The target is a bacterial DUF6398 domain-containing protein.

Target sequence: MKKNIVPKSMEEKYKEIISIINSFCIENLNGEYAKVCKELCAALSRKRPSPLIRGRSKTWACGIVHAIGTVNFLFDSTASPYIKASDLYEKFGVSNSTGSSKSKEIQEIMDMVPFDPEWTLPSRLFDNPFAWLVSIEGVTVDLREAPRELQELAFNEGVIPFIPDDRNMIEDKEKKAKGK

Starting binder sequence: IDIEKIYEQKSRLFKKNGIDVGLRKVTDTVYIFILGKEELVVDIDDYIGPKYLFIDVVQKLVDIFLESQN

The two are predicted to dock like this:
Amino acid sequence: MKKNIVPKSMEEKYKEIISIINSFCIENLNGEYAKVCKELCAALSRKRPSPLIRGRSKTWACGIVHAIGTVNFLFDSTASPYIKASDLYEKFGVSNSTGSSKSKEIQEIMDMVPFDPEWTLPSRLFDNPFAWLVSIEGVTVDLREAPRELQELAFNEGVIPFIPDDRNMIEDKEKKAKGK
Amino acid sequence: IDIEKIYEQKSRLFKKNGIDVGLRKVTDTVYIFILGKEELVVDIDDYIGPKYLFIDVVQKLVDIFLESQN
Repeated sequence: MKKNIVPKSMEEKYKEIISIINSFCIENLNGEYAKVCKELCAALSRKRPSPLIRGRSKTWACGIVHAIGTVNFLFDSTASPYIKASDLYEKFGVSNSTGSSKSKEIQEIMDMVPFDPEWTLPSRLFDNPFAWLVSIEGVTVDLREAPRELQELAFNEGVIPFIPDDRNMIEDKEKKAKGK
Repeated sequence: IDIEKIYEQKSRLFKKNGIDVGLRKVTDTVYIFILGKEELVVDIDDYIGPKYLFIDVVQKLVDIFLESQN
């Protein structure tokens, strides 16, 4: 499923929210956060009815970034990137209670937990063990340690986000593209 | 580091994946995570912050779970 599909009735609200998200993430975080936050916004837009219909776009933008941040340890001082939650609320122009409540609402709607592999930043997926666990004939297997043939099968079935044995090749291609 | 809050958050993650994890405090810095009959001893002073503690403990508990199935 394309993660950025937005119903036509929600396109205007979605565009307003993601404009705020993009501006914040470019200035304070990175493009990876922007990408995953926009995917979460699109997923909320597909709810029936969508909760995005009501409320201010800056409040939704704050809540979305906060929810993704919670999954990815944004508020831990050892993280990179890092921001205090209070500074996040201030930059969006919302109160602490408003921002934290909206984030909690989003996490409940989407059944999000910290370290959730569905909302883990792409660069951190390999190191998230829950992204790679599958049940095969009643036995749980970590696909990072499985034969490549099984990894390819799982990837082709859409069970894992990439083939774990190819991790170094993906990084090398990204480094080449940036180096030029 | 608020281990009890970290444990509550970890418990939800493991529960979502069908894994039941317990916690017992031994000292101000040493905790035991319990997964069935297996135990993982953790000294929080070995970690520079709660993110590294959480990630390392999650991986170790998953490893224990995978081995205990055999």

All structures here are modeled, so every effect on binding is a prediction and not a measurement.

The first mutant carries S11K and K51M, and is predicted to improve binding over the starting design. Binder position 11, in helix 1, has no lasting target contact either way. In helix 2, Met51 gives up the lysine's hydrogen bond to the target's Thr78, keeps its contacts with Phe73 and Asp76, and reaches Ala79. An uncharged chain may suit this partly greasy spot, though neither swap is tested alone. This becomes the incumbent.

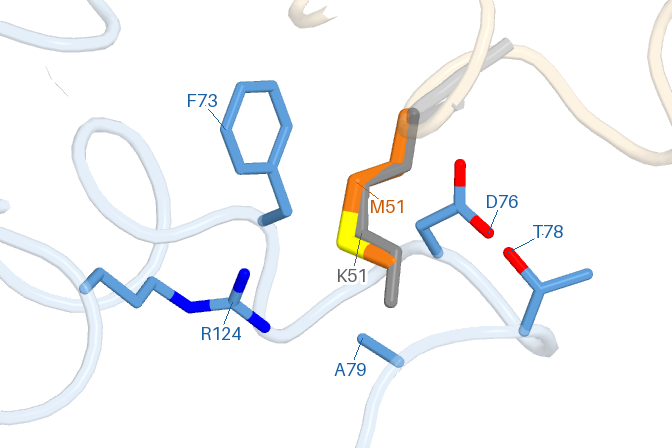
K51M beside target Phe73, Asp76, Thr78 and Ala79, with the old side chain gray, the new one orange and target residues blue. The close-ups each come from a single predicted structure, whose polar contacts are dashed; the text counts only contacts that most of the models share.

Combining G49S, I55Q and Q59K is predicted to impair binding. Ser49, in a binder loop, adds hydrogen bonds to the target's Asp76 and Thr78. However, Gln55 loses the isoleucine's contact with target Phe73, and Lys59 forfeits a hydrogen bond to target Arg144, an unwelcome neighbor for another positive charge. The incumbent stays.

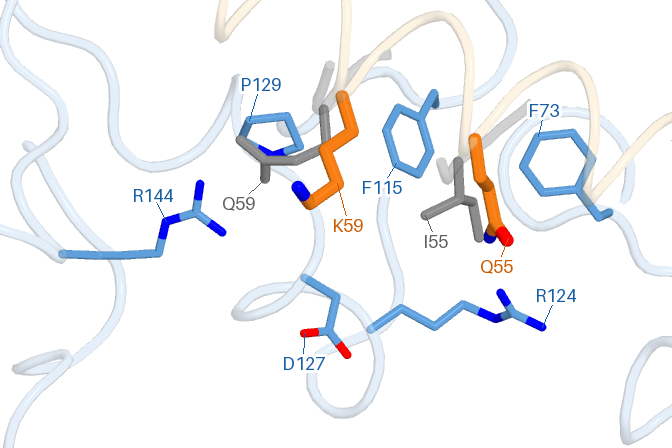
I55Q and Q59K with target Phe73, Phe115 and Arg144.

With L13M, F14L and Y52E, the prediction is sharply impaired binding. In helix 1, Met13 trades the target's Phe115 for Asp116, and Leu14 offers target Phe130 a smaller side chain. Glu52 lets go of target Thr78. Thinner hydrophobic packing is a plausible cause, and the swaps are dropped.

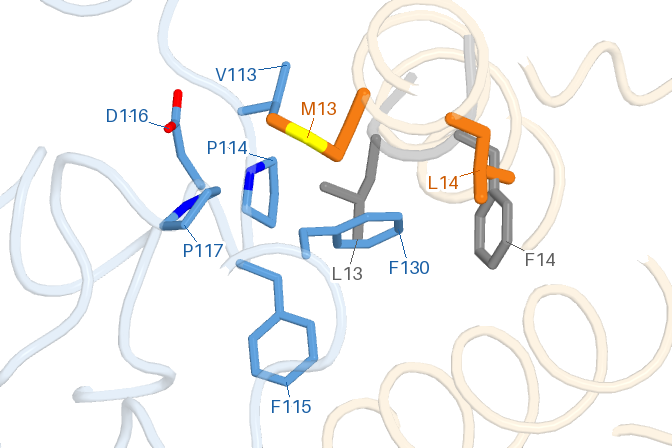
L13M and F14L near target Val113, Phe115, Asp116 and Phe130.

N17F with I55Q is also predicted to impair binding. The binder's Phe17 rests on target Phe130, as the asparagine did, while Gln55 again leaves target Phe73 without finding a polar partner. That may be the cost, and the incumbent holds.

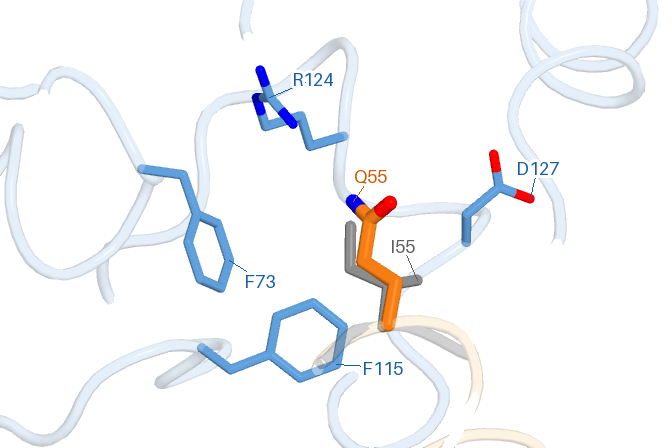
I55Q among target Phe73, Phe115, Arg124 and Asp127.

The mutant with M51Y, F54V and I55Q is predicted to improve binding. Tyr51 keeps the target's Phe73 and reaches Arg124, and the smaller Val54 still touches Phe73 and Phe115. This time Gln55 hydrogen-bonds to the backbone of target Asp127, suggesting that glutamine works here when its amide has a partner. All three swaps enter the new incumbent.

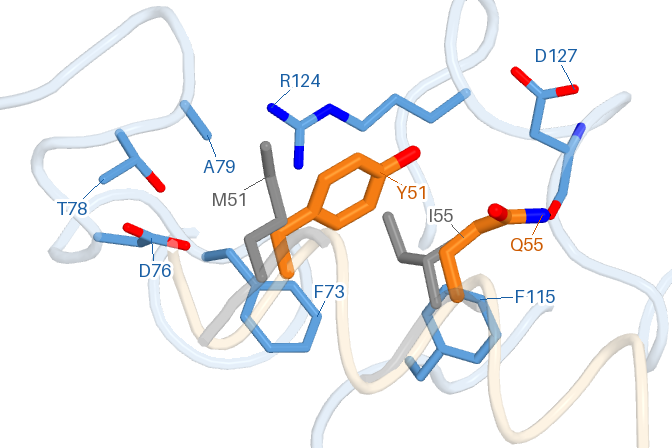
M51Y and I55Q with target Phe73, Phe115, Arg124 and Asp127.

Next come Q9E, Y51M and V54F, which are predicted to impair binding severely. Glu9 lies against the target's Pro114 just as glutamine did, but brings a negative charge toward a stretch containing Asp111 and Asp116. Met51 loses target Arg124, Phe54 keeps the valine's partners, and binder Gln55 loses its bond to Asp127. The incumbent is unchanged.

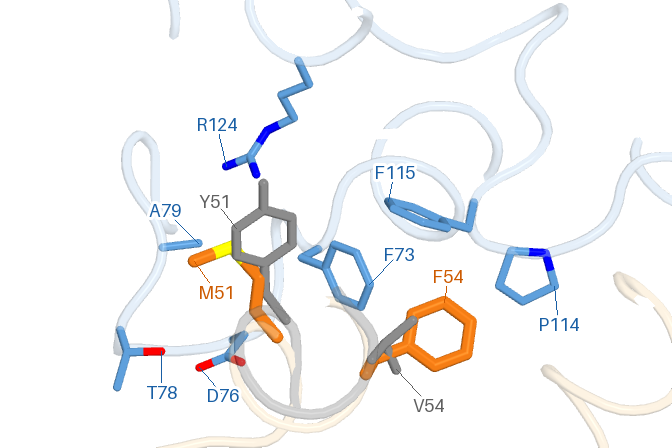
Y51M and V54F with target Phe73, Ala79, Phe115 and Arg124.

Pairing N17F with G49S is predicted to impair binding. Phe17 adds the target's Phe130 to its Leu133 contact, and Ser49 bonds to Asp76 and Thr78, although binder Pro50 leaves Asp76. These contacts don't readily explain the decline. Perhaps the loop needs glycine's backbone freedom. Neither swap is kept.

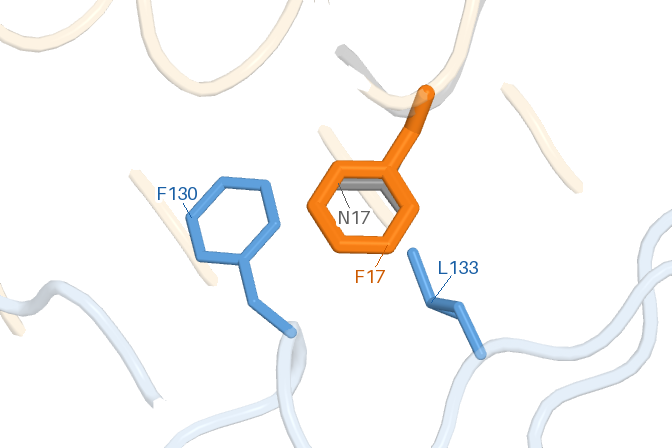
N17F beside target Phe130 and Leu133.

A large impairment of binding is predicted for Q9E, G49S and V54F. Glu9 stays on the target's Pro114 and Ser49 makes its usual hydrogen bonds, but Phe54 only grazes target Phe73 and Phe115, which valine packed against. The incumbent stands.

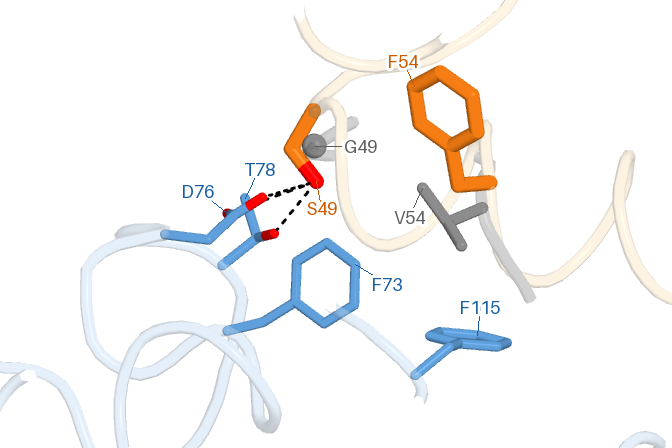
G49S and V54F with target Phe73, Asp76, Thr78 and Phe115.

G49S and V54F on their own are likewise predicted to impair binding greatly, so that loss does not require Glu9. Ser49 bonds as before, Phe54 again sits loosely, and binder Lys10 loses the target's Pro114 and Phe115. The larger ring may fit poorly with these binder neighbors, and the pair is discarded.

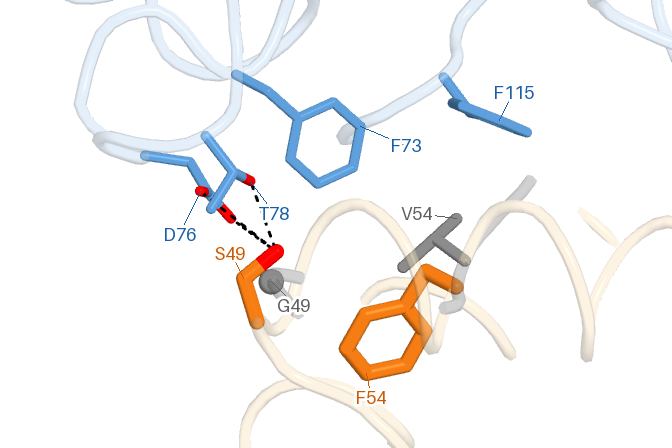
V54F and G49S near target Phe73, Asp76, Thr78 and Phe115.

The mutant bearing I48D, Q55E, V58L and F65W is predicted to impair binding heavily. Glu55 puts a negative charge near the target's Asp127, where glutamine donated a hydrogen bond, so repulsion is a likely contributor. Asp48 nearly leaves target Thr78 and Leu58 loses Pro129, while Trp65 gains Leu133. None is carried forward.

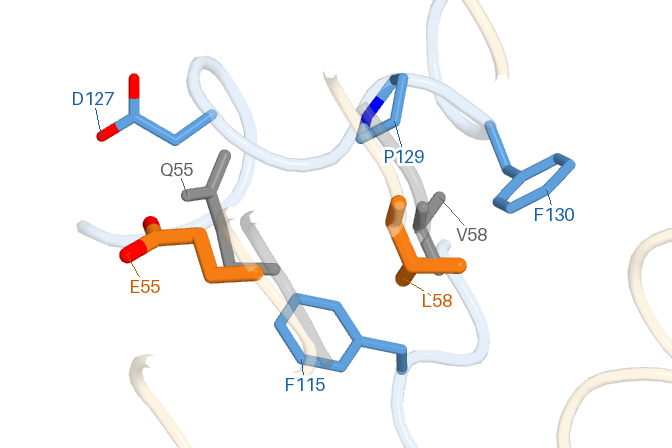
V58L and Q55E with target Phe115, Asp127, Pro129 and Phe130.

For Q9E, F14Y, I19V and F65Y, predicted binding is again badly impaired. Glu9, Tyr14 and Tyr65 keep their target partners Pro114, Phe130 and Thr140, respectively, and Val19 loses only a faint touch on Leu133. Such small contact changes leave the size of the drop unexplained. The incumbent remains.

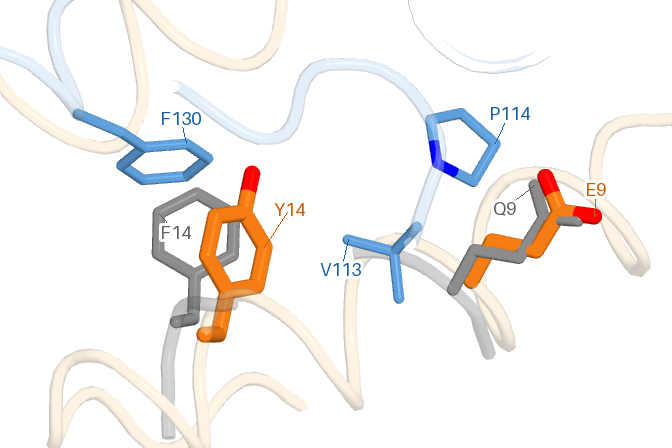
Q9E and F14Y near target Val113, Pro114 and Phe130.

R12H, K16E and Y51R together are predicted to impair binding drastically. The model cannot place this binder reliably, so its new contacts are unknown. In the incumbent, Arg12 and Lys16 both form salt bridges with the target's Asp111. Removing one positive charge and reversing the other probably hurts, and arginine at 51 could repel target Arg124. The mutant is set aside.

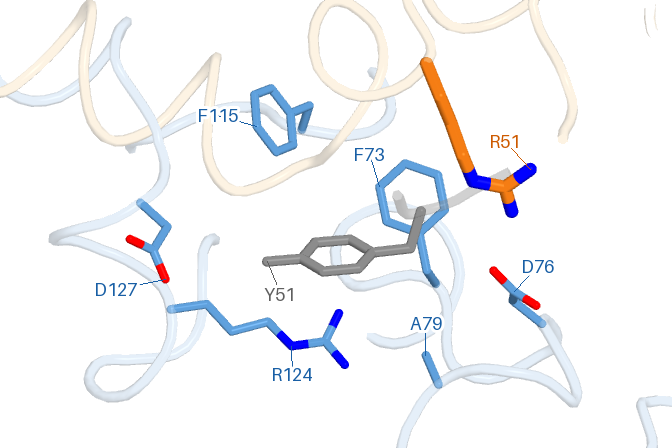
Y51R laid onto the incumbent's pose, with target Phe73, Asp76 and Arg124.

Bringing in K10I, N17F, Y51M and V54F is predicted to improve binding. Ile10 gives up the lysine's target contacts, while Phe17 moves from the target's Leu133 to Pro117 and Phe130. Met51 regains Ala79, and Phe54 now packs against Phe73, Pro114 and Phe115. Losing Lys10 may free room for that ring, but no mutant isolates this. Three of these swaps appeared in losing mutants, so context seems to matter. This is the new incumbent.

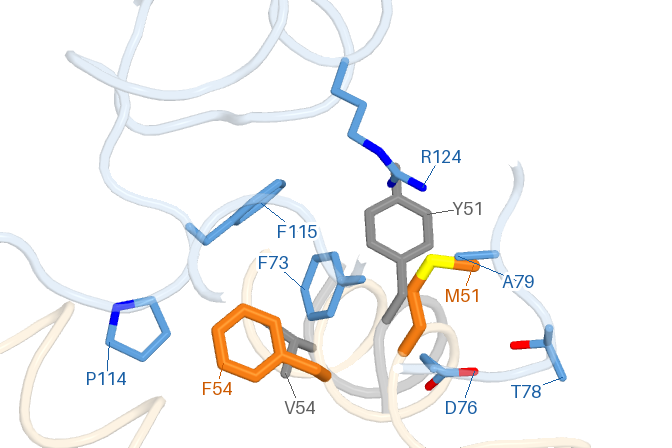
Y51M and V54F with target Phe73, Ala79, Pro114 and Phe115.

The combination of F14H, G49S and M51K is predicted to impair binding profoundly. No dependable binding arrangement emerges, so only the old contacts can guide us. Phe14 lay on the target's Phe130, and Met51 on Phe73 and Ala79, and more polar replacements may suit those surfaces less well. The incumbent survives.

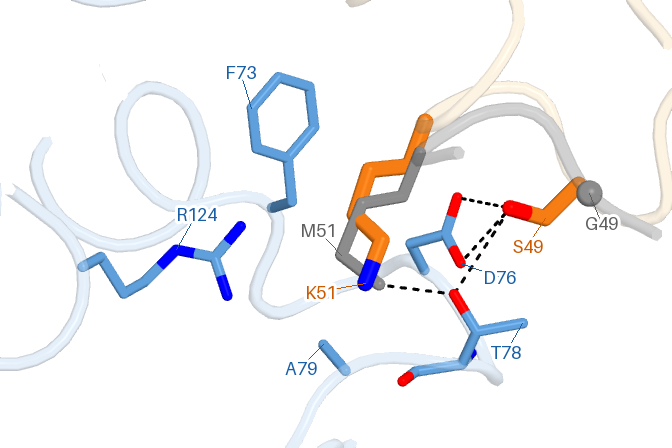
M51K and G49S with target Phe73, Asp76, Thr78 and Ala79.

With L13Q, Q59Y and V62Y, the model predicts strongly impaired binding. Gln13 replaces leucine's packing on the target's Phe115 with a backbone hydrogen bond. Tyr59 bonds to Asp127 instead of Arg144, and Tyr62 bonds to Pro129 and Asp142 but leaves Phe130. The new polar contacts apparently fail to repay the lost packing, and the incumbent is retained.

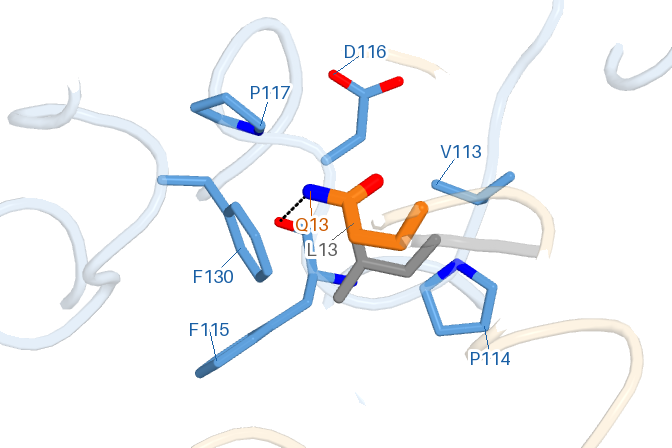
L13Q among target Val113, Phe115 and Phe130.

The best design overall comes from the K10I, N17F, Y51M and V54F mutant. It differs from the start by K10I, S11K, N17F, K51M and I55Q, and is predicted to improve binding greatly, with a confidently modeled interface.

Final binder sequence: IDIEKIYEQIKRLFKKFGIDVGLRKVTDTVYIFILGKEELVVDIDDYIGPMYLFQDVVQKLVDIFLESQN

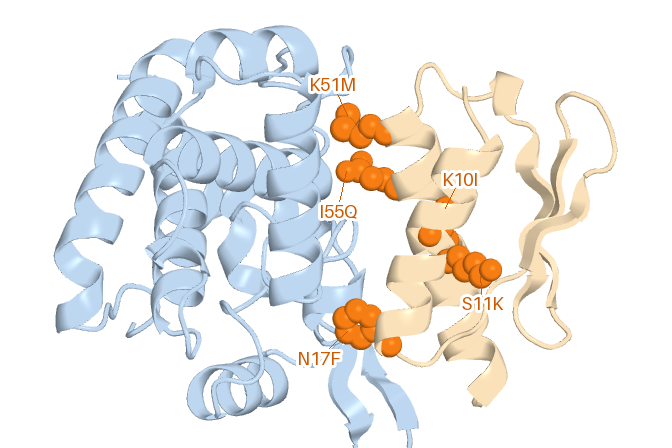
The final complex, with the target pale blue, the binder pale orange and side chains changed from the start as orange spheres.

The predictions favor a hydrophobic center, with binder Leu13, Phe14, Phe17, Phe54, Val58 and Val62 covering the target's Phe115 and Phe130. On one side, an uncharged methionine or tyrosine at binder position 51 suits target Phe73. On the other, binder Phe65 and Leu66 rest on target Thr140. Around the rim, the models prefer a positive Lys16 facing target Asp111 and Asp116, and neutral glutamines at 55 and 59 bonding to target Arg124 and Arg144.

They argue against acidic residues at binder positions 9, 16 and 55, polar replacements in the hydrophobic center, and serine for Gly49, which appears only in losing mutants despite its extra hydrogen bonds. Because every swap came with others, these preferences are inferences, and the choices at 17, 54 and 55 especially seem to depend on the rest of the binder.